The binder covers a largely loop-built surface of a nuclear transport factor 2 family protein from Mumia, taking in the end of a helix, parts of strands and the C-terminal tail.

Target sequence: MTQSTATSYDTLLSDYLAFWNETDADLRATIAERTFAPGVTYVDPQAEVSGREALSELVGAVHQQLPGARFSPGDLVDGHHDVLRFTWNLGPEGAPDTIVGADVALLTPEGRMSHIVGFIDRAPRA

The binder is a nanobody, starting from: QVQLQESGGGLVQAGGSLRLSCAASGSDSGDYYMGWYRQAPGKQREFVAISREDGNTEAGSVKGRFTISRDNAKNTVYLQMNSLEPEDTAVYYCNVVDSFFFYWGQGTQVTVSA

Predicted complex (target, then binder):
């Protein structure tokens, strides 16, 4: 088994963002297997889903709604025990931080994300 | 919900200019990001320009030729397209990002003839 260090948190964030950035559903499913527990739960202000497949479908919907947008790391990555928190950006090439958010993820003993809670830190007001 | 109305497309000769407009209505939000995307036949929709409170950005492929601007009092974004080339031929879509919701117009056709 491979993860339990600060370097492991950076790697896991990289895999998480790779999952969110992958527009090919088959490739995204492969990333999901190494990143998430099978029963992963994900909650943010706009969605609440369970399972790798439902989460993958949510990612696809985001790319349909903002074509060409990419997720990128924010300035914060922090973790302890089996908890990881981090910030991220989402936006098109010319405006990568159109939306800025923060997630907290709980990890399994194997280092996969089992529960993810997200917040939107900056976006146009509703 | 937000309703978007695009206008200003049409047929133009290479080297010519067009100005696209997109008016947003039905929103109760004071702030949102407005922008333009385009989709050429057989290609994926691509980013063209976005107007934000802290500045405007045009895609590298159109920078220097296209300029986005905004009239906040009218809730309207504009795309001034100069030095048009046949490769700019596409349906141009207005986009509004309001919170986490993405709204799209129906699109306006721009055709640039050689």
């Amino acid at each position: 088994m491979t993860q339990s260090t600060a370097t492991s948190y950076d790697t896991l964030l990289s895999d998480y963002l790779a999952f969110w950035n992958e527009t090919d559903a088959d490739l995204r499913a492969t990333i999901a297997e190494r990143t998430f527990a099978p029963g992963v739960t994900y909650v943010d202000p706009q969605a609440e889903v369970s399972g790798r497949e439902a989460l993958s479908e949510l990612v696809g919907a985001v790319h349909q709604q903002l074509p060409g947008a990419r997720f990128s790391p924010g300035d914060l990555v922090d973790g302890h025990h089996d908890v990881l928190r981090f910030t991220w950006n989402l936006g098109p090439e010319g405006a990568p931080d159109t939306i800025v958010g923060a997630d907290v993820a709980l990890l399994t003993p194997e280092g996969r994300m089992s529960h993810i809670v997200g917040f939107i830190d900056r976006a146009p007001r509703a | 919900q937000v309703q978007l109305q695009e206008s200003g497309g049409g047929l133009v000769q290479a080297g010519g200019s067009l100005r696209l407009s997109c008016a947003a209505s039905g929103s109760d939000s004071g702030d949102y990001y407005m922008g333009w995307y385009r989709q050429a036949p057989g290609k994926q929709r691509e980013f063209v320009a976005i107007s934000r409170e802290d500045g405007n950005t045009e895609a590298g492929s159109v920078k220097g030729r296209f300029t986005i601007s905004r009239d906040n009092a009218k809730n309207t974004v504009y795309l001034q397209m100069n030095s048009l080339e046949p490769e700019d031929t596409a349906v141009y879509y207005c986009n509004v990002v309001d919170s986490f919701f993405f709204y799209w117009g129906q699109g306006t056709q721009v055709t640039v003839s050689a």

Residues are numbered sequentially along each chain, not by an antibody scheme. All structures and changes in binding here are predictions, not measurements. Every change is made to the binder, on the baseline, meaning the best design so far.

Round 1 makes I50A and R52Y in CDR2 and F101S in CDR3. I50 rests on target A95, R52 forms a salt bridge with target D97 near the like-charged R122, and F101 grazes target Q46. Of the baseline and the variant, the better predicted binder is the baseline. The variant has no reliable pose, though losing the salt bridge is a plausible cost.

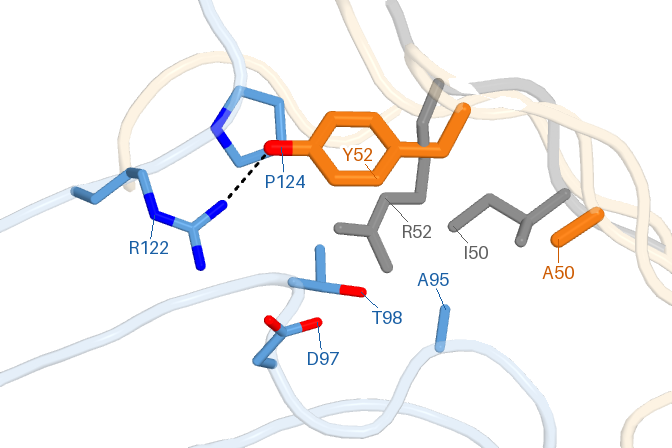
R52Y and I50A near target A95, D97 and R122, with old side chains gray, new ones orange and target residues blue. Throughout, dashed lines are the polar contacts of just the one model drawn; the text goes by what most predictions agree on, which may be fewer bonds.

Round 2 makes F100L and F101Y in CDR3. F100 lies against target Q46, I99 and I120, while F101 brushes Q46. Predicted binding afterward is about the same, and the baseline stays. L100 meets target P45, Q46 and I120, and Y101 remains peripheral. Position 100 apparently does not need an aromatic ring.

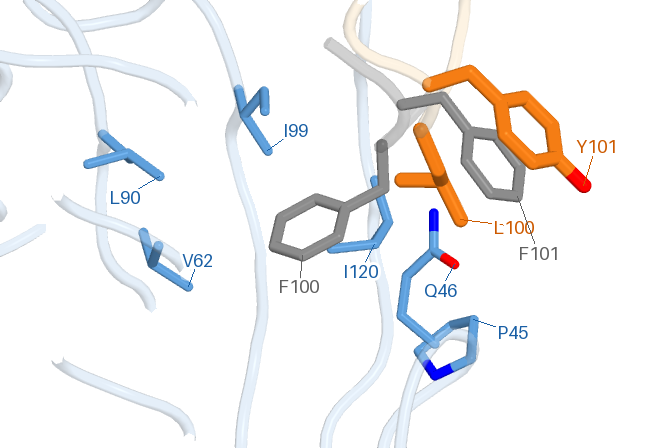
F100L and F101Y near target P45, Q46, I99 and I120.

Round 3 makes S99D and F100R. S99 skims target I99 and the tail from A123 to A126, and F100 sits on target Q46, I99 and I120. The variant loses predicted affinity and is dropped. No dependable pose emerges, but a charge probably fits poorly beside two isoleucines.

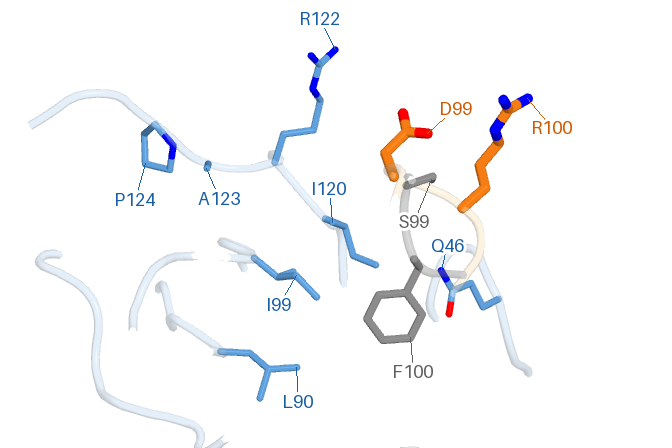
S99D and F100R near target Q46, I99, I120 and P124.

Round 4 makes D98E, F101A and F102Y, all in CDR3. D98 lightly touches target R125 and A126, F101 grazes target Q46, and F102 leans on target Q65 and L66. The prediction classes this set as affinity-reducing, so it is discarded. The pose is too uncertain to show which change matters.

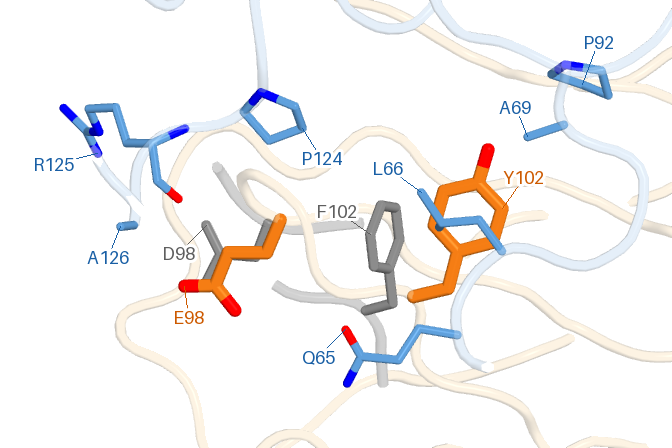
F102Y and D98E near target Q65, L66, R125 and A126.

Round 5 makes S99W and F102D, replacing the serine beside the target's tail and the ring on target Q65 and L66. The result is a worse predicted binder, also set aside. There is no trustworthy pose, although a carboxylate would be a poor substitute for a ring against leucine.

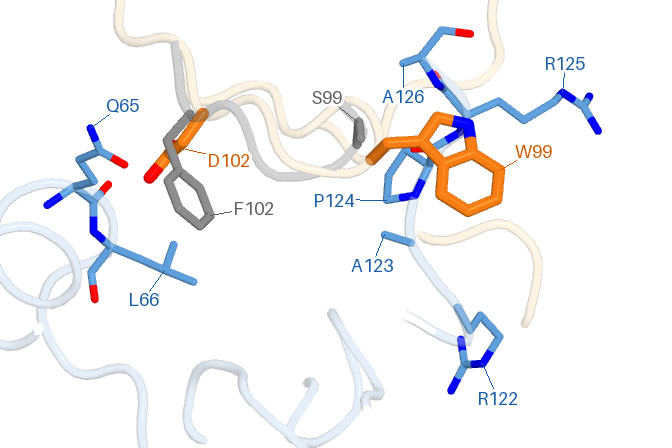
S99W and F102D laid onto the earlier design's pose, near target Q65, L66 and P124.

Round 6 makes D31E in CDR1 and V97L in CDR3. D31 pairs with the charge of target R125, and V97 contacts target T98 and P124. Neither baseline nor variant is the clearly better predicted binder, so the baseline stands. E31 keeps the salt bridge, and L97 meets target I99 and P124. Each keeps its chemical character, which likely explains the tie.

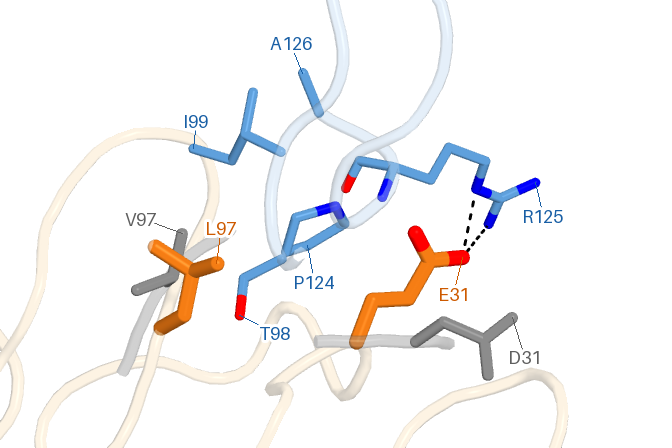
V97L and D31E near target I99, P124 and R125.

Round 7 makes R52G and S99P. R52 bridges to target D97, and S99 lies loosely along the target's tail. Computed binding is reduced, and the pair is dropped. No convincing pose is found. Glycine cannot form the salt bridge and proline removes a backbone NH, so either could be costly.

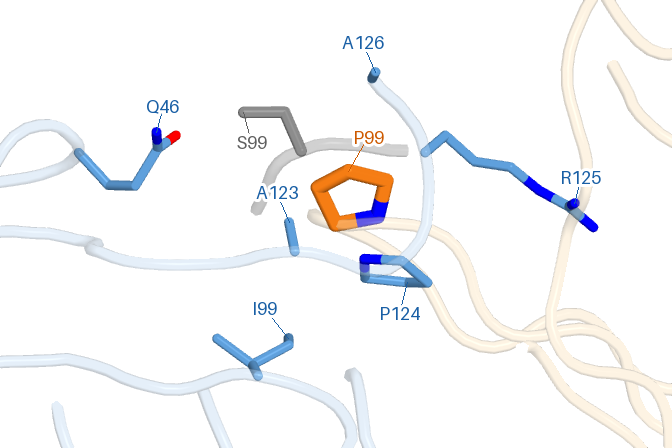
S99P near target A123, P124 and R125.

Round 8 makes V97P and F100L. V97 touches target T98 and P124, and F100 touches target Q46, I99 and I120. The variant gains predicted affinity and becomes the baseline. P97 keeps the valine's partners, while L100 lies on target Q46 and I99 and hydrogen-bonds through its backbone to target Q65. The pose shifts, with binder Y33 trading target P124 for P92 and A95, and binder I50 reaching target G94. F100L was also in round 2's tie, so the gain may depend on proline shaping the loop, alone or with the leucine.

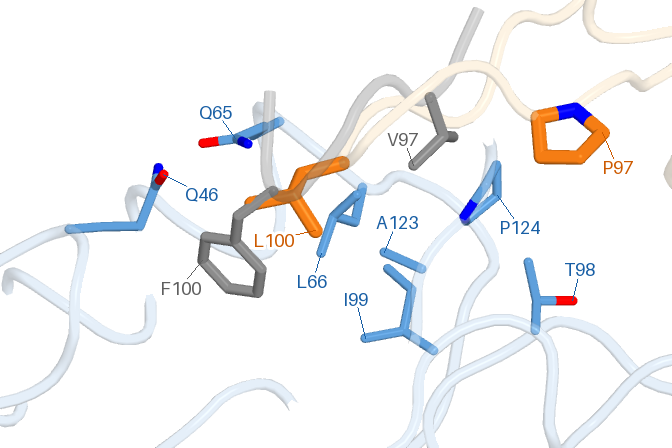
F100L and V97P near target Q46, Q65, T98, I99 and P124.

Round 9 makes Y33D in CDR1 and F101K in CDR3. Y33 covers target P92, A95 and T98, and F101 now rests on target Q65. This pair is classed as affinity-reducing in the prediction and is not kept. D33 only grazes target T98 and P124, and K101 only grazes Q46 and Q65. The pose moves, and binder S99 loses a backbone hydrogen bond to target P124. An acid may be ill suited to the mostly nonpolar patch facing position 33.

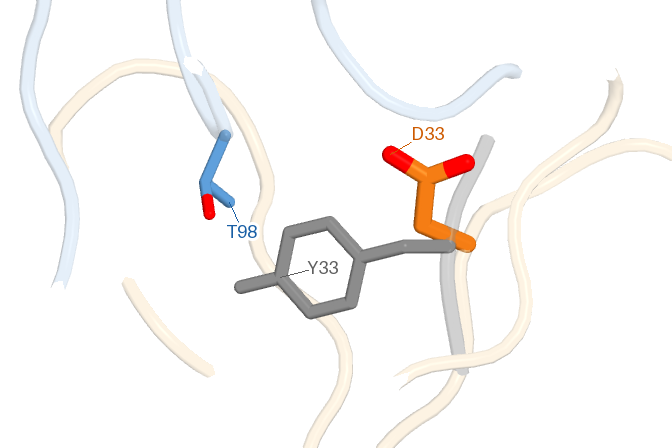
Y33D near target T98, with the old binder laid onto the new pose.

Round 10 makes Y33M and F101L, again replacing the tyrosine on target P92, A95 and T98 and the phenylalanine on target Q65. This gives a worse predicted binder, and the baseline holds. M33 reaches target T98 and P124, L101 has no lasting partner, and binder F102 loses target T98. The cost may be packing given up without enough in return.

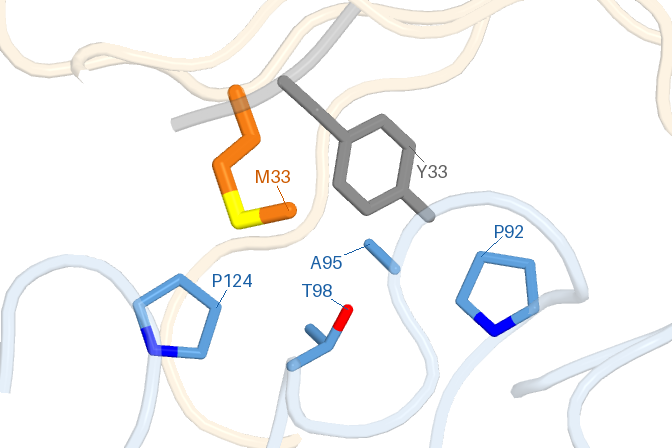
Y33M near target P92, A95, T98 and P124.

Round 11 makes T57S and E58Y in CDR2 and S99Y in CDR3. T57 and E58 have no stable target contact in this baseline, while S99 bonds backbone to backbone with target P124. Of the two designs, the better predicted binder is the variant, which becomes the baseline. Y99 keeps that bond and adds packing on target A123 and A126, and binder F102 gains target L90. S57 and Y58 still make no lasting contact, so the ring along the tail is the likeliest contributor, though it is not tested alone.

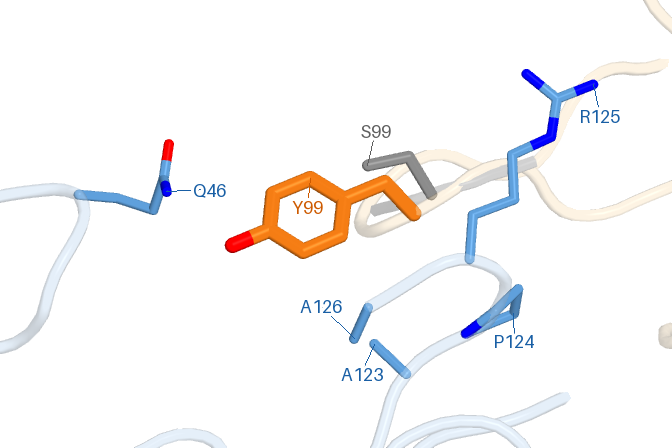
S99Y near target A123, P124 and A126.

Round 12 makes Y33A and P97I. Y33 lies over target P92, A95 and T98, and P97 contacts target T98 and P124. Predicted binding is greatly improved, and both changes are carried forward. A33 sits against target P124, and I97 spans L66 and P124. In the shifted pose, framework F47 takes over target P92 from binder Y37, and binder S57 hydrogen-bonds to the backbone of target G94. The tyrosine is evidently dispensable here. A small residue at 33 may make room for the larger one at 97, something aspartate and methionine were never paired with.

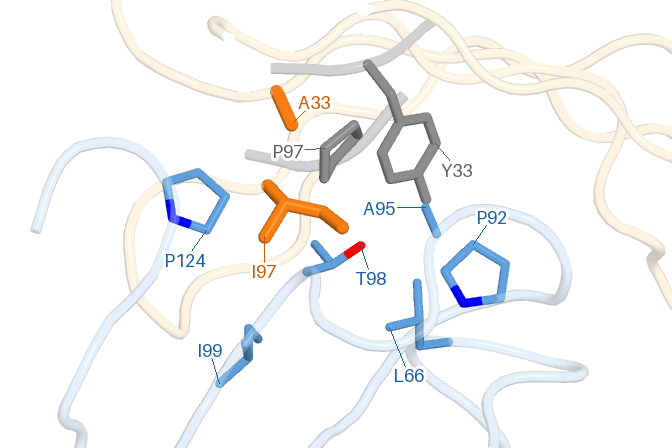
P97I and Y33A near target L66, T98 and P124.

Round 13 makes S27G in CDR1 and I50V in CDR2. S27 brushes target R125, and I50 brushes target A95 and T98. The variant loses predicted affinity and is dropped. G27 has no persistent contact, and V50 grazes only A95. Such faint contacts do not readily explain the loss.

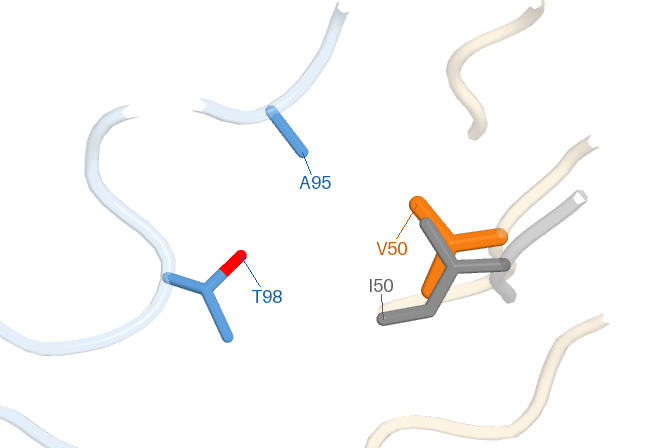
I50V near target A95 and T98.

Round 14 makes Y32L in CDR1, S57G in CDR2 and F101N in CDR3. Y32 skims target P124 and R125, S57 rests on target G94 and bonds to its backbone, and F101 grazes target Q46. The prediction classes the set as affinity-enhancing, making it the baseline. L32 packs against target R125, G57 gives up the hydrogen bond, and N101 stays marginal. Leucine against the arginine's aliphatic stem may outweigh the lost bond, but the three changes are not separated.

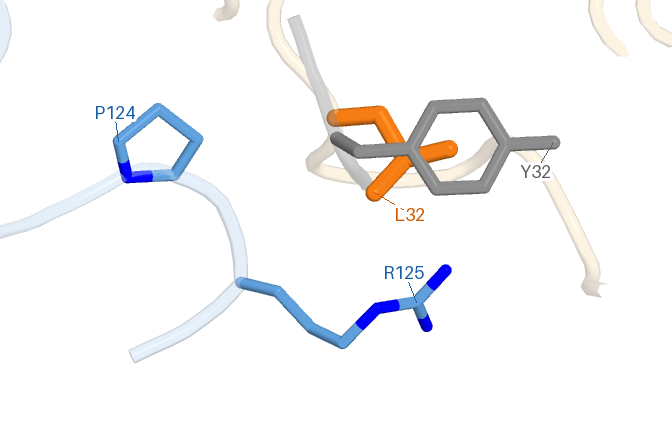
Y32L near target P124 and R125.

Round 15 makes I50S, R52S and N56T in CDR2. I50 lightly touches target A95 and T98, R52 lies on A95 and bridges to target D97, and N56 has no regular partner. The outcome is a worse predicted binder, which is not kept. S50 just reaches A95, while S52 and T56 hold no contact. The missing salt bridge is a likely cause, although position 50 is trimmed too, as in other losing rounds.

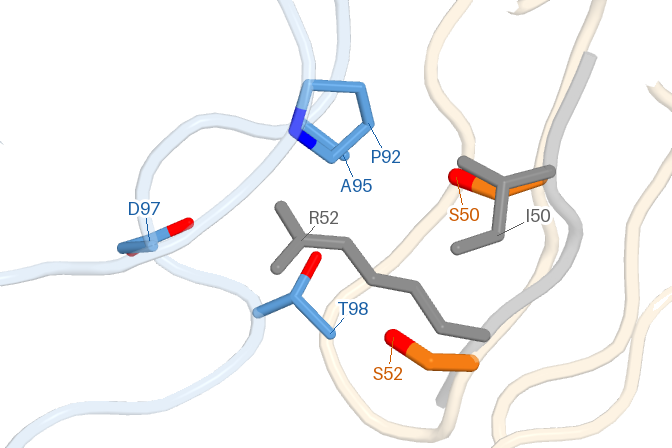
R52S and I50S near target A95, D97 and T98.

Round 16 makes S27T, Y99W and F102N. S27 hydrogen-bonds to target R125, Y99 covers target I120, A123 and A126, and F102 contacts target Q65, L66 and I99. Between baseline and variant, the better predicted binder is the baseline, which stays. T27 only brushes target A126. W99 keeps the backbone bond to target P124 but trades A126 for R125. N102 bonds to the backbone of target Q65 but loses I99. Binder D28 and D98 both lose their hold on target R125, so a loosened grip on that arginine and thinner hydrophobic packing probably share the cost.

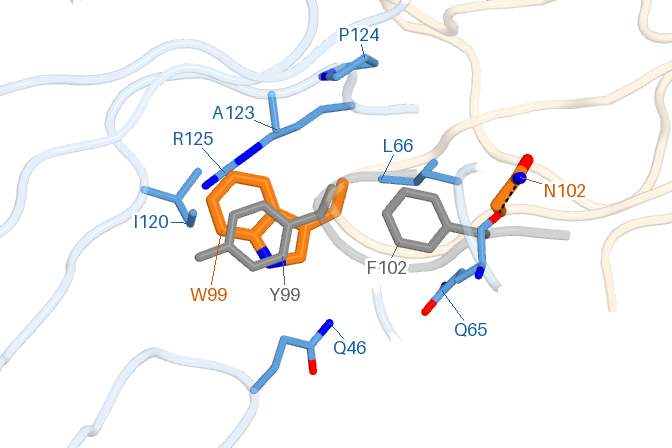
Y99W and F102N near target Q65, L66, I120, A123 and R125.

The best design overall comes from round 14 and carries Y32L, Y33A, T57G, E58Y, V97I, S99Y, F100L and F101N. It is predicted to bind far better than the start, with a confidently modelled interface.

Final sequence: QVQLQESGGGLVQAGGSLRLSCAASGSDSGDLAMGWYRQAPGKQREFVAISREDGNGYAGSVKGRFTISRDNAKNTVYLQMNSLEPEDTAVYYCNVIDYLNFYWGQGTQVTVSA

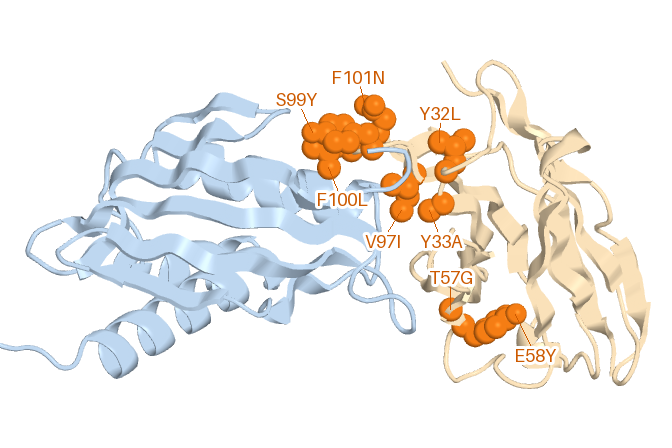
The final complex, target pale blue and binder pale orange, with side chains that differ from the start as orange spheres.

For this target, the predictions favor a hydrophobic CDR3 flanked by charge pairs. Binder I97, paired with a small A33, packs on target P124 and reaches L66. Y99 lies along the target's tail, keeping a backbone bond to P124, while L100 and F102 cover target Q46, Q65, L66, I99 and I120. Target R125 is best surrounded, with hydrogen bonds from binder S27, D28 and D31, packing from L32 and a salt bridge from D98. Binder R52 pairs with target D97, and binder D54 with target R122. Framework Y37, F47 and W104 cover the target loops around P67 and P92. Position 101 is peripheral and can be polar.

The predictions disfavor removing R52, shrinking I50, adding polarity at 102, placing charge at 33 or 100, and using aspartate, proline or tryptophan at 99. Each was tried only alongside other changes, so these warnings remain inferences.